Mutations in a minibinder designed against a polysaccharide pyruvyl transferase family protein

The target was a polysaccharide pyruvyl transferase family protein from the Terrabacteria group.

Target sequence: MRRIGISGSYGGLNIGDEAILTCTIAQLRSLVPHAEIVIFSRNADYTRQNYEVDRAVAVRQITRKEIIPEVQQLDLLLLGGGGILYDDEAHTFLREVRIAQQFNIPTFCYAIGAGPLLTPEARQAVREVLTQMNGITVRSIKTKHLLEEVGVDQDIVVTADPALLLTPQPFTDEMLMREGICTERPLIGFSIREPGGAAPGLDESAYHKLIADAAD

Starting binder sequence: GREIDLSKLDFSNGIVGRGDEDDVIIVSFFDFHLVKDDDGDDLVIVFVSVFYDKETGEPLKIVLMLLRFDDDDPSKVEVFTETFTRDELRR

Structure prediction before any mutation:
Amino acid sequence: MRRIGISGSYGGLNIGDEAILTCTIAQLRSLVPHAEIVIFSRNADYTRQNYEVDRAVAVRQITRKEIIPEVQQLDLLLLGGGGILYDDEAHTFLREVRIAQQFNIPTFCYAIGAGPLLTPEARQAVREVLTQMNGITVRSIKTKHLLEEVGVDQDIVVTADPALLLTPQPFTDEMLMREGICTERPLIGFSIREPGGAAPGLDESAYHKLIADAAD
Amino acid sequence: GREIDLSKLDFSNGIVGRGDEDDVIIVSFFDFHLVKDDDGDDLVIVFVSVFYDKETGEPLKIVLMLLRFDDDDPSKVEVFTETFTRDELRR
Repeated sequence: MRRIGISGSYGGLNIGDEAILTCTIAQLRSLVPHAEIVIFSRNADYTRQNYEVDRAVAVRQITRKEIIPEVQQLDLLLLGGGGILYDDEAHTFLREVRIAQQFNIPTFCYAIGAGPLLTPEARQAVREVLTQMNGITVRSIKTKHLLEEVGVDQDIVVTADPALLLTPQPFTDEMLMREGICTERPLIGFSIREPGGAAPGLDESAYHKLIADAAD
Repeated sequence: GREIDLSKLDFSNGIVGRGDEDDVIIVSFFDFHLVKDDDGDDLVIVFVSVFYDKETGEPLKIVLMLLRFDDDDPSKVEVFTETFTRDELRR
């Protein structure tokens, strides 16, 4: 794994999505320290100023011909950054993903939101692209239902919306990142260990039941 | 076969999210791991979502998704998704 791309509505518009991006970058830096991280951002200058990444690509200011080399060299493309799959913008946010799929680069939806999807063009683009992704996680049950209605023919896993944990409860992001904990707000009454602690018997049962035959 | 020892997964460094839907509260964990094999270290992406009954707080189900990327050929992706229901969790 030498080059990882992260695409989404990054560039300072959503503080919650930027905080999750911070956590994601920190985890990848820890696990794959030699891999290049490329952020496909709406505001590359903001991204460059606020993150230690190898490249920030200004996707709204460059042509498809200029984006292809950035995507072609990726080993993995993550699509994230909020409620990005809606009529006016779905095609735009899926551009890098379509290019990655053209080059057989793995693609993965990271807790995205969708809607409204009313136009045939947007619905078709979402259906075609997401069906070919290697994995899909979405921020809500309503998003899952919408993508199923649109005809996305793949498993769709619902995750919680990380932004609900990022509403204003004052902890410094720096302190949480240095401890390796990416919860922005422990106001929900538990740390990452506390979701396990909030369901202690559940974690033990889950681990014993989840010993999956996927490791080699 | 292939087994992942989930007792070795450490979610203390993961991303936690909370959702509030009509009848449920969803708590999700997102994390990255490396799994060693003969050819090198494979990147694994893990999602765990725990669904709780909104009124009682009791766990209803756990949904697990793992994606494993081959270090030598990242285009070789293994995907595992599993759901554990309330009855399975109580055993």

All structures and binding effects described here were predicted by computation, and none was measured.

(1) The first variant introduced R2L/E21D into the starting binder. R2, in a loop, had rested against target D213, while E21, on strand 1, had contacted target S140 and I141 and hydrogen-bonded to the I141 backbone. The predicted effect was neutral, and the starting design remained the current lead. L2 only grazed target A214, and the binder shifted, losing the hydrogen bond from its N13 backbone to target Q27. D21 kept both the packing and the hydrogen bond with target I141, suggesting that a shorter carboxylate side chain could serve here.

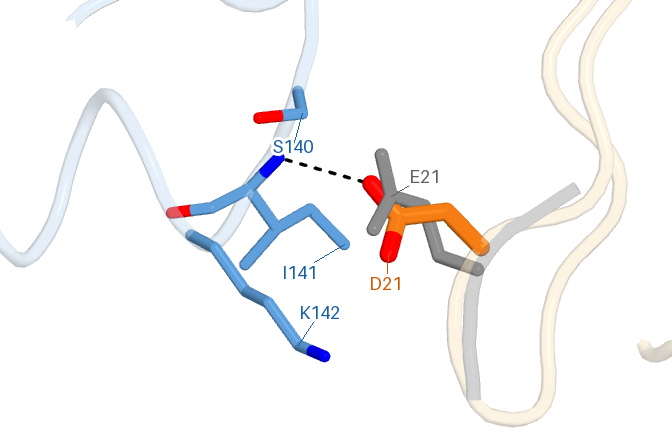
Binder mutation E21D near target S140, I141 and K142, with the earlier binder superposed on the new pose, the old side chain gray, the new one orange and target residues blue. The close-ups each come from a single predicted structure, whose polar contacts are dashed; the text follows the consensus of the predictions, so the two can differ.

(2) L67R replaced a strand 4 leucine that lay against target F108 and N134. The predicted effect was strongly negative, and the mutation was dropped. The variant could not be placed reliably on the target. Leucine suits an aromatic neighbor such as target F108, whereas the longer, charged arginine was probably costly to bury there.

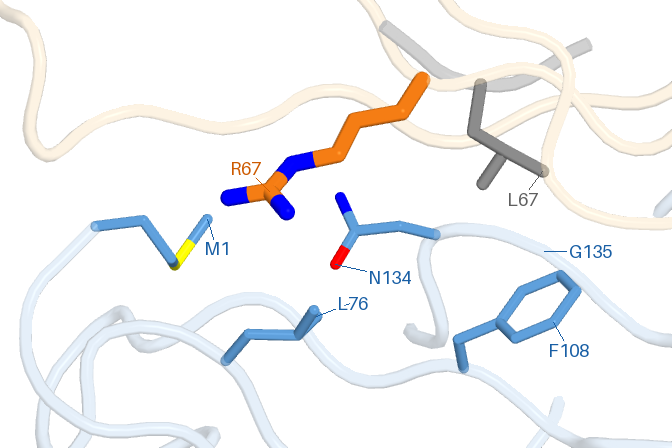
L67R, overlaid on the earlier pose, among target M1, L76, F108, N134 and G135.

(3) D20V altered a strand 1 aspartate that had no persistent contact with the target. Its predicted effect was positive, and the variant became the current lead. V20 did not engage the target either, but the pose adjusted and binder E21 gained a hydrogen bond to the backbone of target K142. Valine favors β-strands much more than aspartate does, so it may have steadied the segment that presents E21.

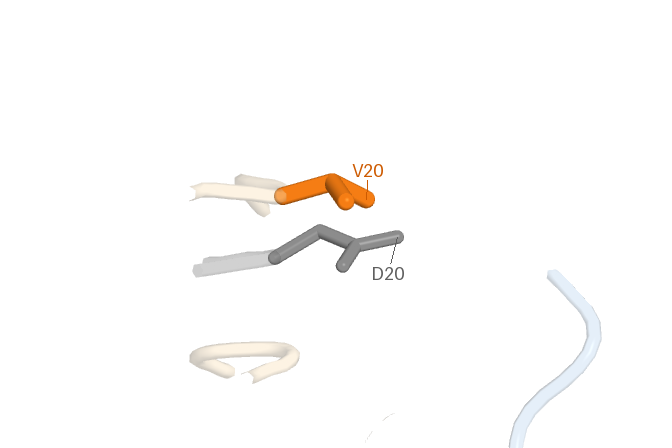
D20V on the binder, with no target residue near enough to be drawn.

(4) F32L/L43Y changed two contacting residues. F32, on strand 2, had nestled against the helical target residues T24, Q27, L28 and L31, and L43, on strand 3, had touched target M1. The pair had a strongly negative predicted effect and was discarded. No dependable model of the complex emerged. Leucine may have underfilled the space occupied by the phenyl ring, or tyrosine may have crowded target M1, but the variant did not separate these possibilities.

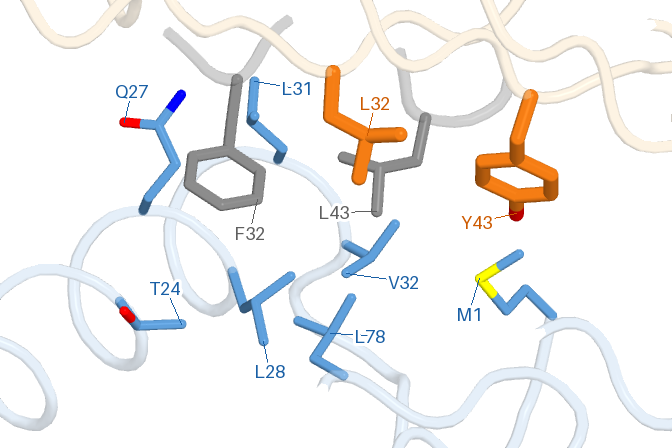
F32L/L43Y with target M1, T24, Q27, L28, L31, V32 and L78.

(5) G1A/F11A placed alanine at two loop positions, neither of which consistently touched the target in the current lead. The predicted effect was negative, so the lead was retained. In the altered pose, A1 brushed target D203 and A11 formed no lasting contact. These contacts did not explain the result, although removing the F11 ring might have loosened the binder's own packing.

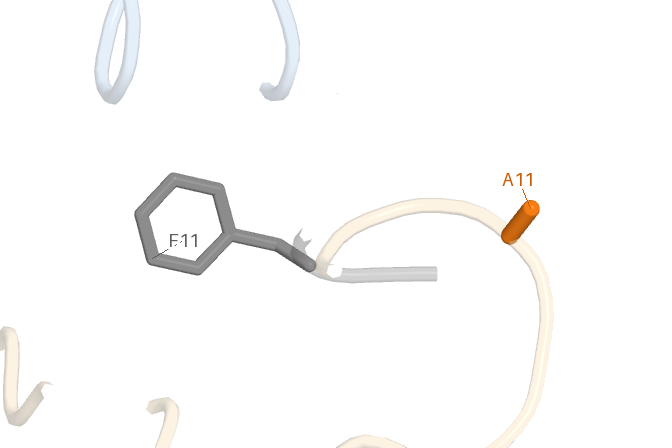
F11A, with the earlier binder superposed on the new pose and no target residue within drawing range.

(6) E21L/V27L put leucines into strands 1 and 2. E21 had lain against target S140 and I141 and hydrogen-bonded to the backbone at I141 and K142, whereas binder V27 had no regular target partner. A strongly negative predicted effect ruled the variant out, and its position on the target was uncertain. A leucine side chain cannot accept hydrogen bonds, so loss of the carboxylate was a plausible cause, consistent with the tolerance of aspartate in variant 1. A contribution from V27L could not be excluded.

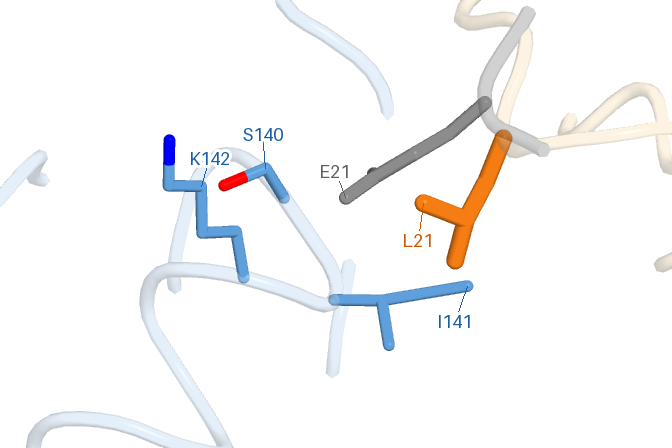
E21L, overlaid on the earlier pose, beside target S140, I141 and K142.

(7) F29L reduced the size of a strand 2 residue that lacked sustained target contact. The predicted effect was negligible, and the current lead stayed in place. L29 likewise found no stable partner, although a change in pose brought binder F51 against target I141. The aromatic ring appeared dispensable at this position, at least when another hydrophobic side chain replaced it.

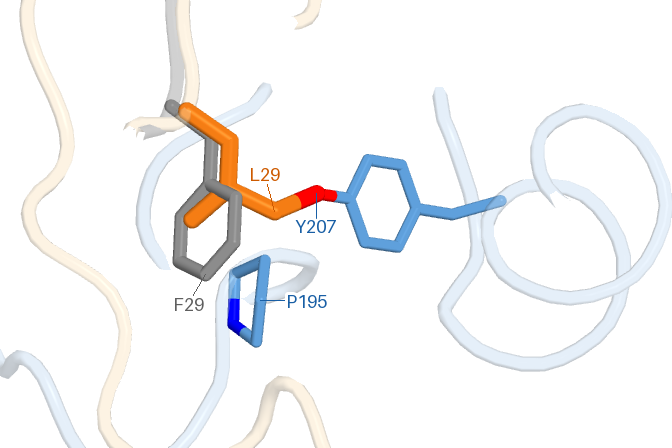
F29L near target P195 and Y207, with the earlier binder superposed on the new pose.

(8) N13L/F47Y combined a loop mutation with one on strand 3. The N13 backbone had hydrogen-bonded to target Q27, and F47 had sat against target F108, Y110 and T137. Together they had a negative predicted effect, and neither was kept. Y47 preserved the ring's contacts and added target T159, but L13 disengaged from the target and binder E21 lost its bond to target K142. Asparagine may have supported a loop shape that leucine disfavors, or the tyrosine hydroxyl may have been poorly accommodated beside the target's aromatic residues.

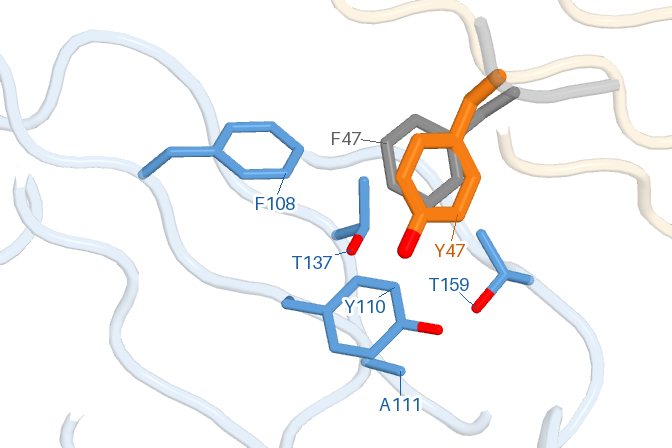
F47Y among target F108, Y110, A111, T137 and T159.

(9) I15G/E82K removed a strand 1 side chain that had contacted target C23 and P162, and reversed the charge of a strand 5 residue with no persistent target contact. The predicted effect was strongly negative, leaving the current lead unchanged. G15 only skimmed target Q27, and K82 remained unengaged. The shifted binder set L6 against target I211 and F80 against target A214, evidently without compensating. Glycine probably both removed hydrophobic packing and made the strand more flexible, though E82K may also have mattered.

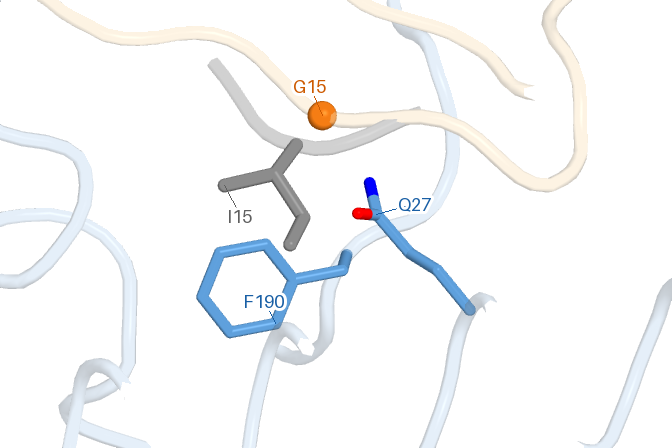
I15G with target Q27 and F190, the earlier binder being superposed on the new pose.

(10) F69Y/S75D modified strand 4 and the following loop. F69 had contacted target M1, L76 and P106, while S75 had lightly touched target N104 and P106. The variant was set aside because its predicted effect was negative. Y69 kept target P106 but exchanged M1 and L76 for target D75, which binder P74 no longer touched. The binder's new aspartate made no lasting contact. The hydroxyl may have drawn the ring away from its nonpolar partners, and repulsion between the added carboxylate and target D75 was also possible.

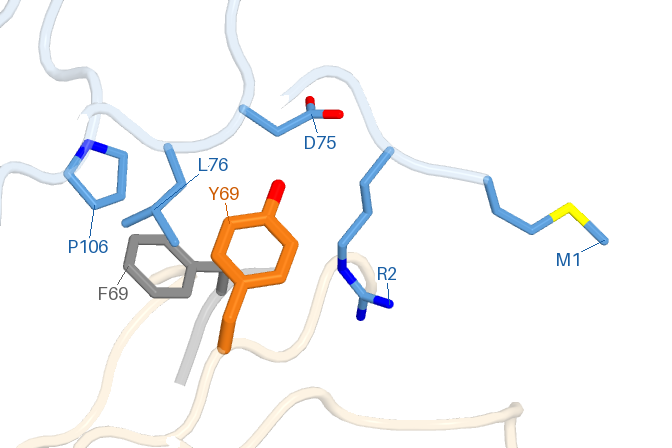
F69Y beside target M1, R2, D75, L76 and P106.

(11) S12I/S75L made two loop serines hydrophobic. S12 had no regular target partner, and S75 had only grazed target N104 and P106. Here the predicted effect was strongly negative, and both serines were retained. I12 remained unengaged, while L75 settled against target N104. Binder P74 moved from target D75 to P106, and binder F69 lost target M1. The bulkier leucine may have displaced this edge of the interface, although its effect could not be separated from that of S12I.

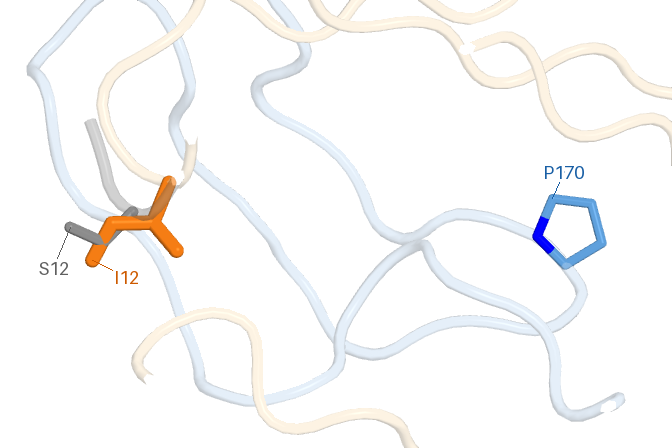
S12I shown with target P170.

(12) G14A/R91Q changed a loop glycine that brushed target Q27 and the C-terminal arginine, which had no sustained target contact. With a positive predicted effect, this variant became the current lead. A14 still only brushed target Q27 and Q91 remained unengaged, but binder F51 came to rest on target V158. The contacts at the mutated sites offered no explanation. Alanine may have restricted the loop, or removal of a positive charge may have helped.

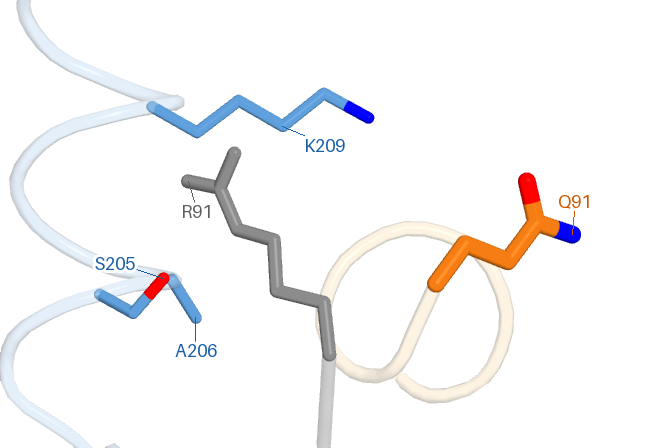
R91Q shown with target S205, A206 and K209.

(13) V79F enlarged a strand 5 valine that lay against target N134. The predicted effect proved negative, and valine was kept. F79 contacted target D155 instead of N134, and binder M65 gained target T137 as the pose changed. The ring was probably too large for the place that valine had occupied, and the new contacts did not appear to repay its displacement.

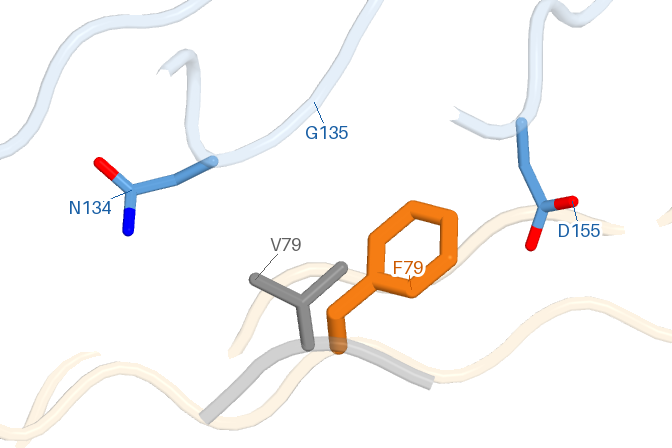
V79F near target N134, G135 and D155.

(14) G19S added a small polar side chain to strand 1, where glycine had made only glancing contact with target A160. The mutation had a positive predicted effect and was carried into the current lead. S19 rested on target A160 and hydrogen-bonded to the backbone of target D161. Binder S28 also gained packing against target A160, and binder F32 against target L78. Serine seemed well matched to this target loop, being small enough to fit closely while offering its backbone a polar partner.

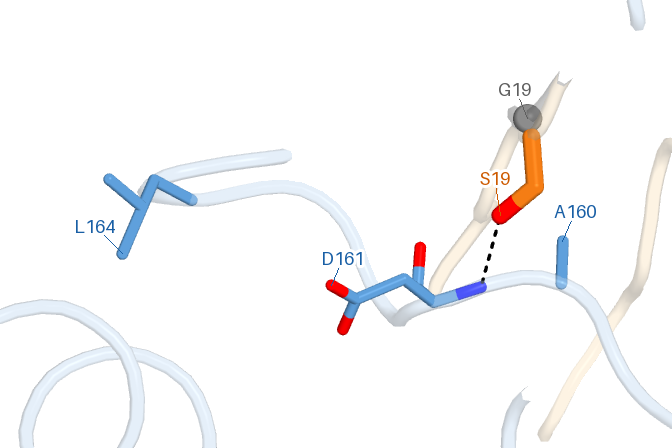
G19S next to target A160, D161 and L164.

(15) F32P replaced the strand 2 phenylalanine, which in the current lead contacted target T24, Q27, L28 and L78. The predicted effect was large and negative, and proline was not adopted. P32 retained target T24 and Q27 but reached neither leucine. Despite new contacts elsewhere, binder E21 lost its bond to target K142 and binder I26 parted from target I141. Proline lacks the backbone amide hydrogen used in strand pairing and may have distorted the sheet. Taken with variant 4, the result also suggested that this site needed the reach of a phenyl ring.

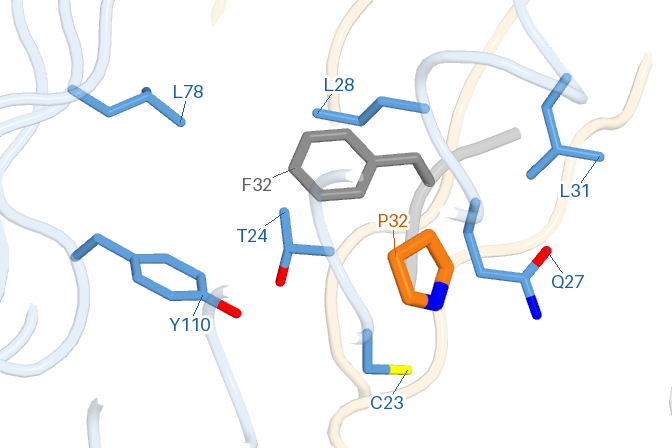
F32P among target C23, T24, Q27, L28, L31, L78 and Y110.

(16) G17T/I62E altered strands 1 and 4. G17 had lightly touched target A160, D161 and P162, and I62 had no persistent target contact. Their joint predicted effect was positive, and both entered the current lead. T17 lay against target P162, and E62 hydrogen-bonded to target Y207. Binder I15 exchanged target Q27 for I20 and binder S19 added packing on target D161, while the packing gained by binder S28 and F32 in variant 14 was lost. Threonine probably filled a gap while favoring the strand, and glutamate supplied an acceptor suited to a tyrosine hydroxyl. Either or both could have produced the gain.

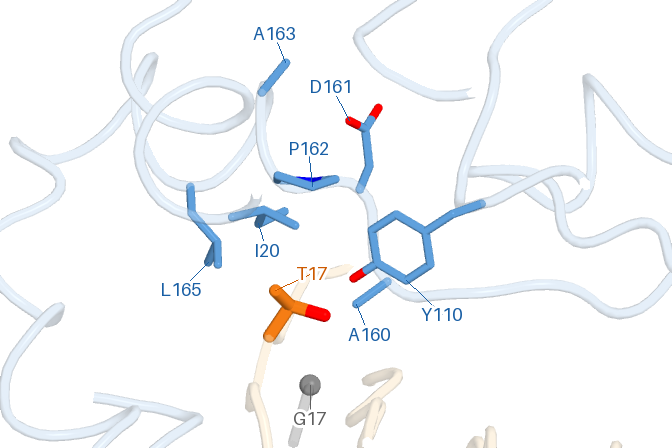
G17T with target I20, Y110, A160, D161, P162, A163 and L165.

(17) V16P/S75P introduced prolines at a strand 1 position without a regular target partner and at the loop serine that skimmed target N104 and P106. The current lead was retained, as the predicted effect was negative. P16 remained unengaged, and P75 contacted target P106 and N134. Their neighbors changed, with binder I15 returning from target I20 to Q27 and binder P74 losing target M1 and D75. Either proline may have constrained the backbone in a way that misplaced the adjacent residue.

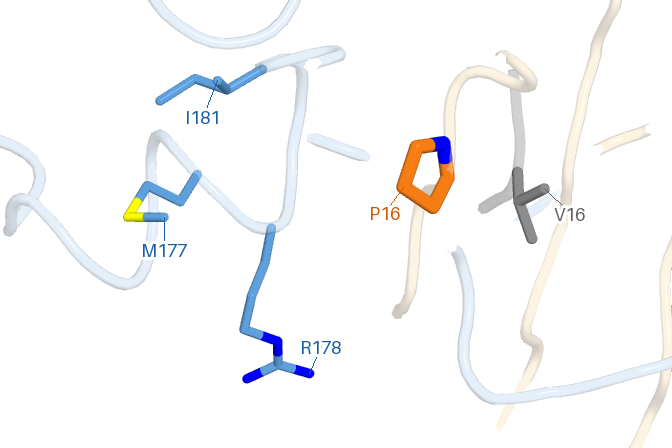
V16P shown with target M177, R178 and I181.

(18) S7I replaced a loop serine that rested against target P186. The predicted effect was essentially neutral, and the mutation was not carried forward. I7 only grazed target H208, while binder I15 regained target Q27 in the shifted pose. The contact with target P186 may have contributed little, or its loss may have been offset by the rearrangement.

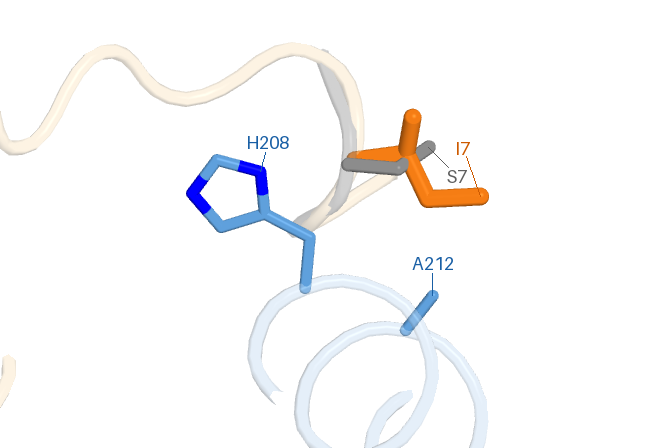
S7I near target H208 and A212, with the earlier binder superposed on the new pose.

The best design overall was variant 16, which carried G14A/G17T/G19S/D20V/I62E/R91Q. Relative to the starting binder, the combined predicted effect was strongly positive, and the interface was modelled with confidence.

Final binder sequence: GREIDLSKLDFSNAIVTRSVEDDVIIVSFFDFHLVKDDDGDDLVIVFVSVFYDKETGEPLKEVLMLLRFDDDDPSKVEVFTETFTRDELRQ

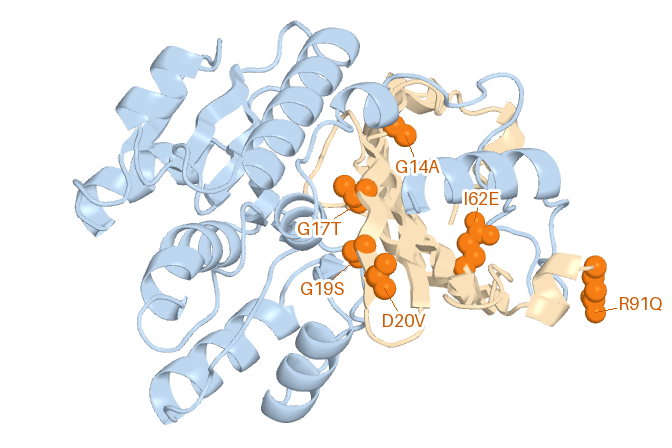
The whole final complex, with the target pale blue, the binder pale orange and side chains that differ from the start as orange spheres.

For this target, the predictions favored a sheet presenting closely fitted hydrophobic side chains. The clearest cases were phenylalanine at binder position 32, against target T24, Q27 and L28, and leucine at 67, against target F108 and N134. Compact valine was preferred to phenylalanine at 79. Paired mutations gave less direct support for isoleucine at 15, against target I20 and C23, and for phenylalanine over tyrosine at 47 and 69.

Along the target's exposed backbone, the predictions favored polar partners: serine at binder position 19 for target D161, and probably a carboxylate at 21 for target I141 and K142. Valine at 20 helped without any lasting target contact. Threonine at 17, against target P162, and glutamate at 62, bonded to target Y207, were favored as a pair, as were alanine at 14 and glutamine at 91.

The predictions argued against arginine at 67 and proline at 32 and, less directly, against glycine at 15, proline at 16 and leucine at 21. Every variant that replaced binder S75 fared worse and lost the contact between binder P74 and target D75, so serine was the safer choice there, although each also carried a second mutation.